Student: The site on this gamma-glutamylcyclotransferase family protein from Gemmiger mixes greasy and aromatic side chains with charges and loop backbone. How does a minibinder cover the oily parts while satisfying the polar ones?

The target is MMTTNLYLAYGSNLNLSQMHYRCPTAKVVGYTYLPDRKLVFRGSSMGSYLTLDEAPGAYPGVPCGVFEITERDLMFLDLYEGYPRFYRRGTVPVDHIWDVRTRQELSLPCGKMAMVYLMRSGHDLGQPAESYWQTCKQGYTDFGFDPQFLERARLDSQPQ

The starting binder is MIKIREFVSDKYKVIVQVNGGDLEVLLKDRETNRLIFIATYYMEDETATLRTYDENGELISSEKITLETILNFVYNLEDEGFEDVGRTPH

Predicted complex (target, then binder):
Amino acid sequence: MMTTNLYLAYGSNLNLSQMHYRCPTAKVVGYTYLPDRKLVFRGSSMGSYLTLDEAPGAYPGVPCGVFEITERDLMFLDLYEGYPRFYRRGTVPVDHIWDVRTRQELSLPCGKMAMVYLMRSGHDLGQPAESYWQTCKQGYTDFGFDPQFLERARLDSQPQ
Amino acid sequence: MIKIREFVSDKYKVIVQVNGGDLEVLLKDRETNRLIFIATYYMEDETATLRTYDENGELISSEKITLETILNFVYNLEDEGFEDVGRTPH
């Protein structure tokens, strides 16, 4: 079976204008949800950015954009994401993908896996900078996602 | 030109950017902004060069290198004591 290069975005790369700049050969496949996780903002004095915390039982989970990316796109993503020190790569199964425009479920080969960036441990909850927040909000609009997922993440990310 | 990352140490800064579709990594003196070297990966040719400059801005050398060399330099900067200060939003 030929493995496709699927990438799940849940942060500012949902912003299609930004994603086109970062990854010129990336193509939007659709969207999905990652169950058993929740969105939070974590970071440092430099700013807080989205990541996924484990949240057993969370459904539908975190809305994600699904992209098909090339090896060149992956090189750029790694650079933008502060890989390997800030975000690491993870791999997750993707069971369902819906078309962004029609909202209809796409036919999938079984066994699809996608790459996702996950912030490394050790970063505290915190609030996003306004520009980052607005970029993510536009990405939610671009994919037609319920903004309540993003608002919940902000409410859940109060500094200790 | 699209800046991707920026790193700083006491004496230097490193800029990672895309220029004309090519990946560039620049080492500069932090105080004077003098270009010390530029490593370029040319996307169309899939080749990489390192160009090094003297204190007067004159080219000293132009060497063939690999993309792996460029990426390893960037990936090890924080281990070498650089602070990542120009991270783009995730």
């Amino acid at each position: 079976m030929m493995t496709t290069n699927l990438y799940l975005a849940y942060g500012s790369n949902l912003n299609l204008s930004q994603m086109h700049y970062r990854c010129p050969t990336a193509k939007v496949v659709g969207y999905t949800y990652l169950p058993d996780r929740k969105l939070v903002f974590r970071g440092s004095s430099m700013g807080s950015y989205l990541t996924l915390d484990e949240a057993p039982g969370a459904y539908p989970g975190v809305p994600c954009g699904v992209f098909e990316i090339t090896e060149r796109d992956l090189m750029f993503l790694d650079l933008y994401e502060g890989y390997p020190r800030f975000y690491r790569r993870g791999t997750v199964p993707v069971d369902h993908i819906w078309d962004v425009r029609t909202r209809q479920e796409l036919s999938l080969p079984c066994g699809k896996m996608a790459m996702v960036y996950l912030m490394r441990s050790g970063h505290d909850l915190g609030q996003p900078a306004e520009s980052y927040w607005q970029t993510c909000k536009q990405g939610y609009t671009d994919f037609g996602f319920d903004p309540q997922f993003l608002e919940r993440a902000r409410l859940d990310s109060q500094p200790q | 030109m699209i800046k991707i990352r920026e790193f700083v140490s006491d004496k230097y800064k490193v800029i990672v950017q895309v220029n004309g579709g090519d990946l560039e990594v620049l080492l500069k003196d932090r105080e004077t902004n003098r270009l010390i070297f530029i490593a370029t990966y040319y996307m169309e040719d899939e080749t990489a060069t390192l160009r090094t400059y003297d204190e007067n801005g004159e080219l000293i050398s132009s060497e063939k290198i690999t993309l792996e060399t460029i990426l390893n330099f960037v990936y090890n900067l924080e281990d070498e004591g650089f602070e990542d200060v120009g991270r783009t939003p995730h």

Tutor: Each round mutates the baseline, the best design so far. All structures and outcomes here reflect a prediction model's reading of the interface, not a laboratory measurement. Mutated residues are always the binder's, and those they touch are the target's.

Student: What about alanine in place of Val18 and glutamine in place of His90?

Tutor: Computed binding goes up, and both enter the baseline. Strand residue 18 still touches Phe76. At the C-terminus, Gln90 gives up histidine's hydrogen bonds to Ser12 but bonds to Tyr7 and the backbone of Tyr10 and Gly11, which suits an amide. Either mutation could be responsible.

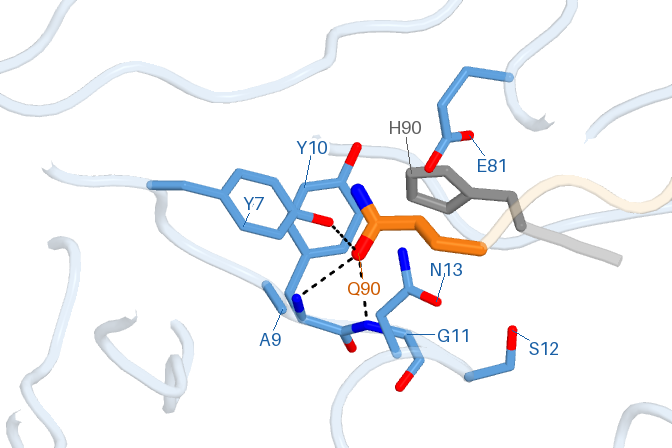
Glutamine (orange) in place of His90 (gray), with target residues in blue, including Tyr7, Tyr10 and Gly11. These views use one predicted model apiece and draw its polar contacts as dashes; a bond that most other predictions lack is treated as absent in the text.

Student: Tyrosine in place of Gly86, and glutamate in place of Pro89?

Tutor: Predicted affinity decreases sharply. Position 86 only grazes Met46 either way. Pro89 rests against Tyr49, Glu81, Phe86 and Tyr87, and glutamate keeps only Tyr49 of these, though it reaches Arg22 and Tyr132. A flexible acid probably fits this aromatic niche poorly.

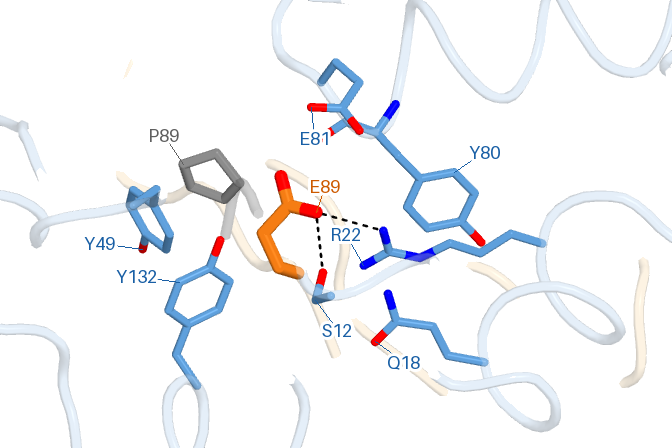
Glutamate in place of Pro89 near target Tyr49 and Glu81, with the old binder overlaid on the new pose.

Student: Leucine in place of Arg5, with aspartate in place of Glu78?

Tutor: The calculation strongly disfavors them. Arg5, on the first strand, lies against Leu79 and hydrogen-bonds to its backbone; leucine cannot make that bond and hardly reaches. Asp78 gains a salt bridge to Arg85, apparently too little compensation.

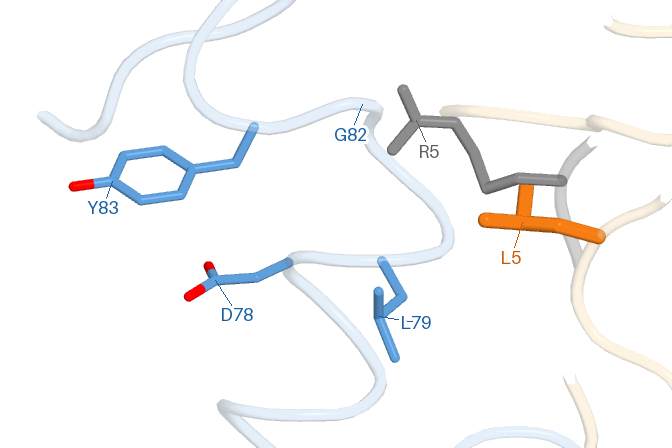
Leucine in place of Arg5, beside target Leu79 and Gly82.

Student: Phenylalanine in place of Leu23, and tyrosine in place of Gly86?

Tutor: Computed binding goes down steeply. Leu23 extends from a strand onto Met75 and Leu79 of a target helix. The ring adds Phe76, but the binder's Ile4 loses that residue, suggesting crowding. Tyr86 again just brushes Met46, yet may share the blame.

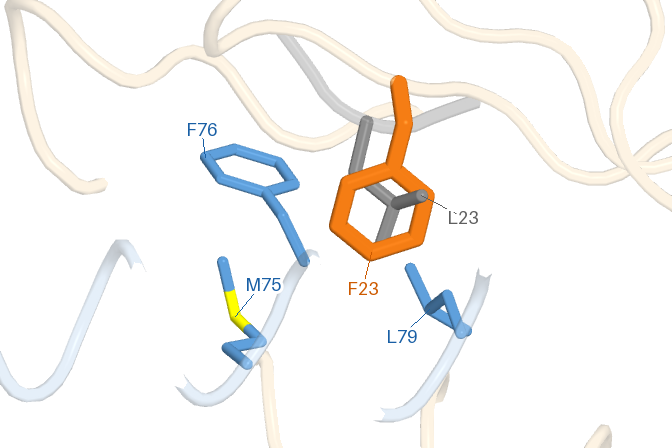
Phenylalanine in place of Leu23, with target Met75, Phe76 and Leu79.

Student: Tryptophan in place of Leu23, plus serine in place of Asp84?

Tutor: Predicted affinity decreases greatly. The binder has no reliable placement, so its new contacts cannot be read. Asp84 only skims Met46 in the baseline, making tryptophan's bulk the likelier cause.

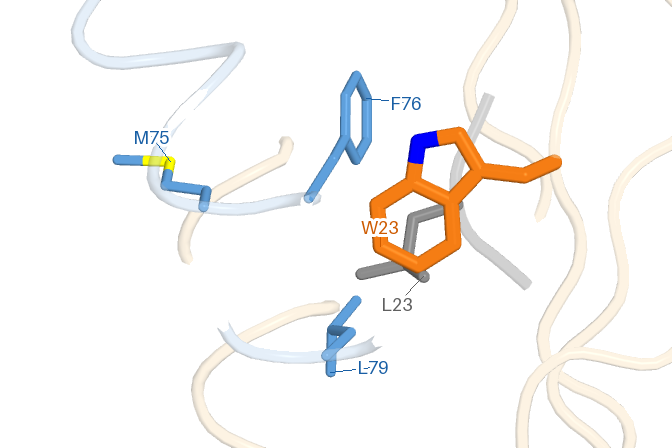
Tryptophan in place of Leu23, with target Met75, Phe76 and Leu79.

Student: How do phenylalanine in place of Leu71 and asparagine in place of Arg87 fare?

Tutor: They are heavily disfavored by the calculation. Leu71, in the binder's helix, covers Met75 and Leu79. Phenylalanine also reaches Phe76, but the pose shifts and the binder's first strand loses contacts. In the tail, Asn87 largely gives up arginine's packing on Phe86. Either could unsettle the fit.

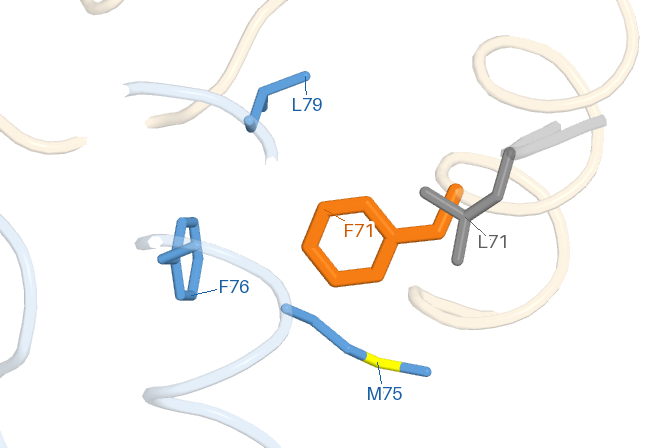
Phenylalanine in place of Leu71, with target Met75, Phe76 and Leu79.

Student: Isoleucine in place of Leu23, and glutamine in place of Glu78?

Tutor: Computed binding goes down a long way. Ile23 keeps Met75 and Leu79 and adds Phe76, while Gln78 still leans on Arg85, so the contacts don't explain it. Altered branching or the lost negative charge might matter.

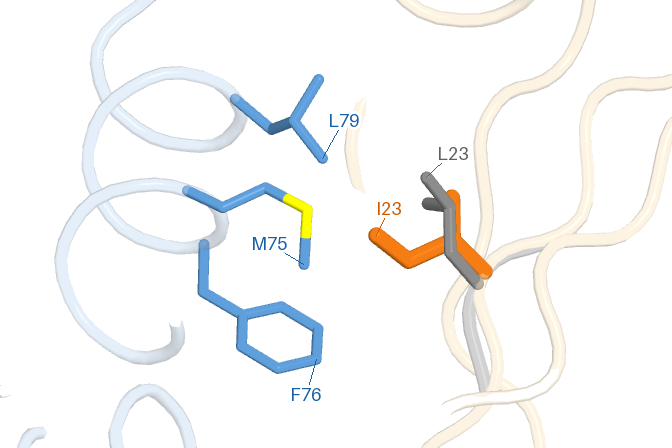
Isoleucine in place of Leu23, with target Met75, Phe76 and Leu79.

Student: Arginine in place of Lys13, leucine in place of Arg87, and histidine in place of Thr88?

Tutor: Predicted affinity increases, and all three join the baseline. Leu87 keeps Phe86 and adds Met46, plausibly a better match for these nonpolar partners than a charged residue. His88 retains the backbone bond to Arg22 but loses threonine's side-chain bond. Position 13 makes no lasting contact. The credit cannot be divided.

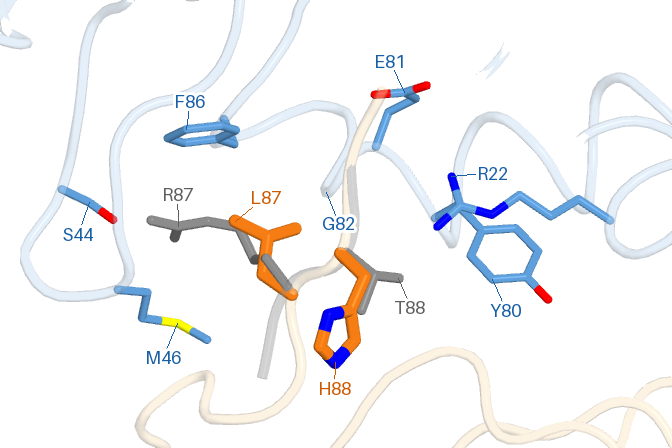
Leucine in place of Arg87 and histidine in place of Thr88, near target Arg22, Met46 and Phe86.

Student: Valine in place of Ile2, methionine in place of Leu23, and threonine in place of Asp84?

Tutor: The calculation disfavors this set by a wide margin. The shorter Val2 nearly loses Tyr21, and Met23 trades Met75 and Leu79 for Phe76, which the binder's Ile4, Ala18 and Met43 all leave. Thr84 gains Met46, but that seems not to offset the disrupted packing.

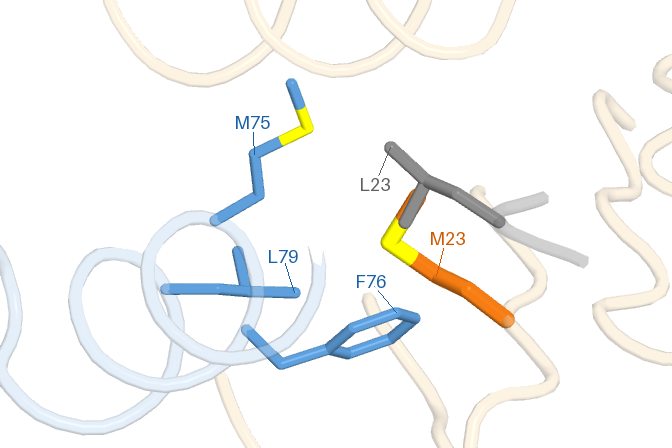
Methionine in place of Leu23, with target Met75, Phe76 and Leu79.

Student: Serine in place of Asn76, and alanine in place of Gln90?

Tutor: Computed binding goes down. Position 76 has no stable contact before or after. Ala90 still bonds through its backbone, but the amide's bonds to Tyr7, Tyr10 and Gly11 vanish, the likelier cost.

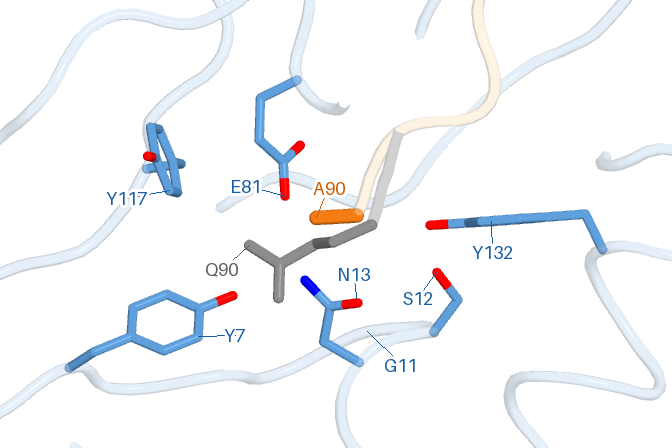
Alanine in place of Gln90, near target Tyr7, Gly11 and Ser12.

Student: Leucine in place of Ile4, with histidine in place of Gln90?

Tutor: Predicted affinity decreases markedly. Leu4 touches the same Phe76, Leu79 and Tyr80, and His90 reproduces glutamine's side-chain hydrogen bonds, though it loses Asn13. The contacts leave so large a drop unexplained; side-chain shape may count.

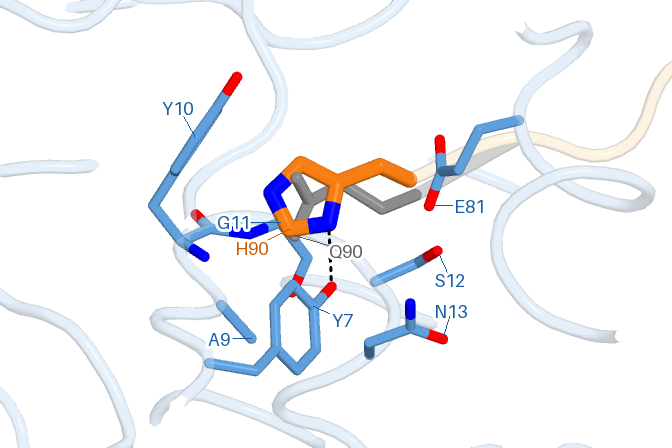
Histidine in place of Gln90, near target Tyr7, Tyr10, Gly11 and Asn13.

Student: Glycine in place of Arg5, and valine in place of Leu71?

Tutor: These are strongly disfavored by the calculation. Glycine abandons Leu79, backbone bond included, and the shorter Val71 keeps Leu79 but loses Met75. Both probably loosen the hold on the target's helix.

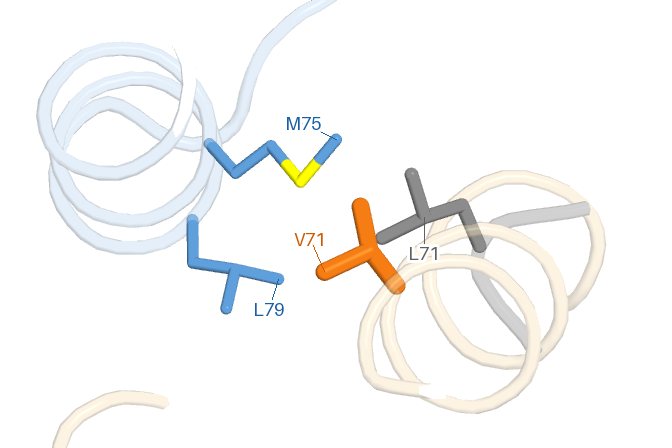
Valine in place of Leu71, with target Met75 and Leu79.

Student: Phenylalanine in place of Tyr75, and alanine in place of Gln90?

Tutor: Computed binding goes down. The ring on the binder's helix still meets Tyr83 and Pro84, while Ala90 again forfeits the amide's bonds. Two similar drops with alanine point toward position 90, although the binder's Glu78 also loses a salt bridge to Arg85 here.

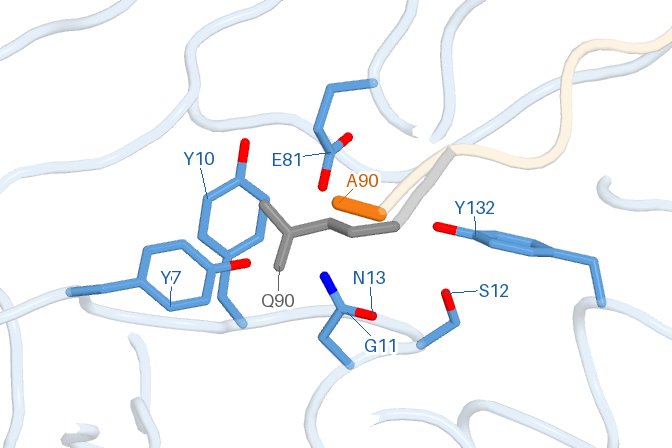
Alanine in place of Gln90, near target Tyr7, Tyr10 and Gly11.

Student: Asparagine in place of Arg34, and phenylalanine in place of Gly86?

Tutor: The calculation favors the pair, and the baseline takes both. Loop position 34 makes no steady contact, and the new ring only grazes Met46. The binder's Leu23 gains Phe76, while its Tyr75 slips away from Tyr83 and Pro84. No contact clearly accounts for the gain.

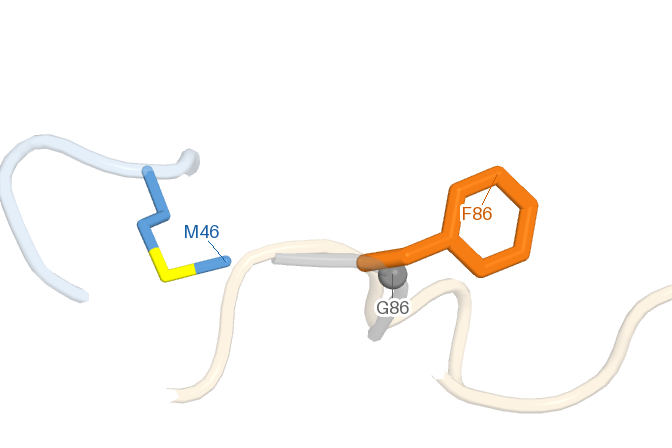
Phenylalanine in place of Gly86, beside target Met46.

Student: Asparagine in place of Leu23, with aspartate in place of Glu78?

Tutor: Predicted affinity decreases steeply. Asn23 leaves Met75 and Leu79 and scarcely meets Phe76, and the binder's Ile4 loses Phe76 and Leu79. A polar amide probably suits this greasy patch badly, even with Asp78 forming a salt bridge to Arg85.

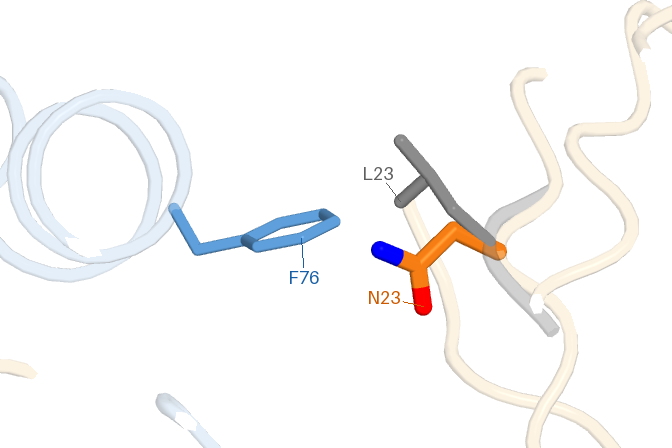
Asparagine in place of Leu23 near target Phe76, with the old binder overlaid on the new pose.

Student: Lysine in place of Ile2, and tryptophan in place of Tyr75?

Tutor: Computed binding is about unchanged, so the baseline stays. Lys2 still lies against Tyr21 and adds a bond to its backbone. Trp75 turns glancing contacts into packing on Tyr83 and Pro84, and bonds to Tyr83's backbone. Extra contacts need not bring a net gain.

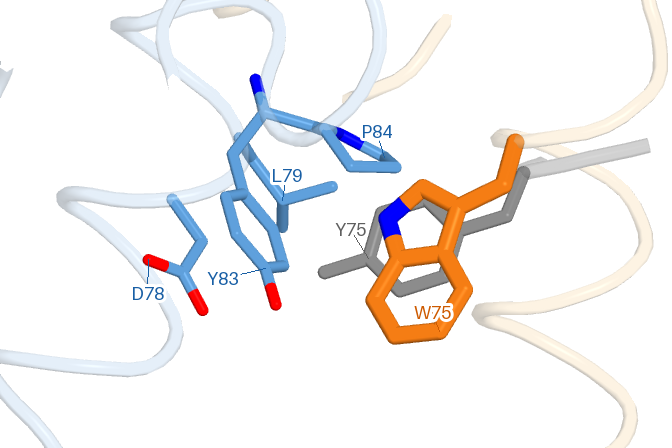
Tryptophan in place of Tyr75, near target Tyr83 and Pro84.

Student: Asparagine in place of Ile2, threonine in place of Asp79, and isoleucine in place of Val85?

Tutor: Predicted affinity holds roughly level, and none is kept. Asn2 stays on Tyr21 and hydrogen-bonds to it, Thr79 exchanges a salt bridge with Arg85 for a hydrogen bond, and position 85 still just brushes Met46. Keeping each partner may be enough here.

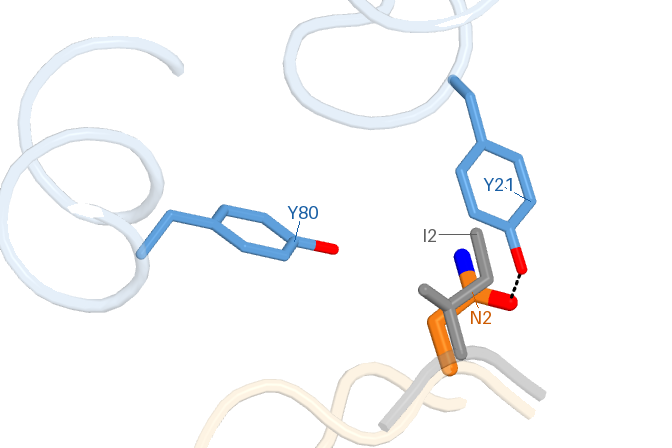
Asparagine in place of Ile2, with target Tyr21 and Tyr80.

Student: Lysine in place of Gly21, and leucine in place of Phe86?

Tutor: Computed binding goes down sharply. Both positions touch the target only lightly before and after, yet the binder's Ile4 loses Phe76 and Leu79, and its Leu23 loses Met75. Replacing a loop glycine may disturb the neighboring strands, though losing the ring could also matter.

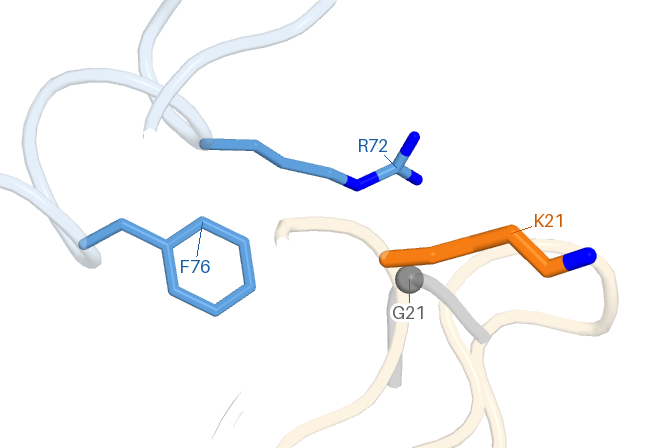
Lysine in place of Gly21, near target Arg72 and Phe76.

Student: Which design comes out best overall?

Tutor: The baseline carrying Arg13, Ala18, Asn34, Phe86, Leu87, His88 and Gln90. Its predicted affinity is far above the start's, and its modelled interface is confident.

Its sequence is MIKIREFVSDKYRVIVQANGGDLEVLLKDRETNNLIFIATYYMEDETATLRTYDENGELISSEKITLETILNFVYNLEDEGFEDVFLHPQ

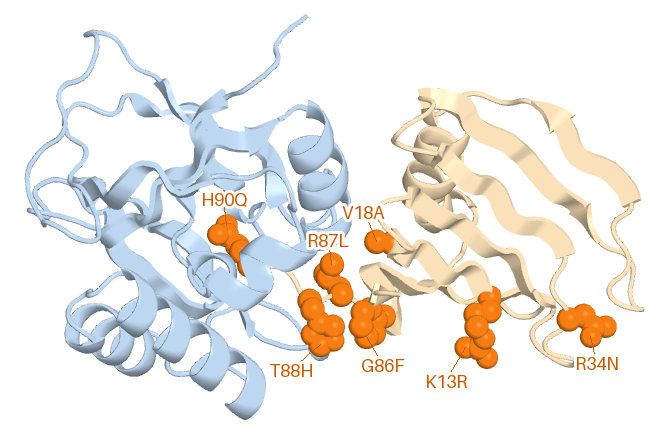
The final complex, with the target pale blue, the binder pale orange, and side chains that differ from the start as orange spheres.

Student: So what does this target want?

Tutor: The predictions favor closely fitted nonpolar cover for the target's Met75, Phe76 and Leu79, from the binder's Ile4, Ala18, Leu23, Met43 and Leu71, with its Arg5 bonding to the backbone of target Leu79. In the tail, they favor Leu87 on the target's Phe86, Pro89 among its aromatic rings, and polar Gln90 reaching its Tyr10 loop. The binder's Glu78 and Asp79 face target Arg85, while binder positions 2, 75 and 79 appear more forgiving.

Since mutations come in groups, individual blame is inferred. Still, the predictions argue against replacing the binder's Leu23 or Arg5, resizing Leu71, putting an acid at 89, or trimming Gln90 to alanine.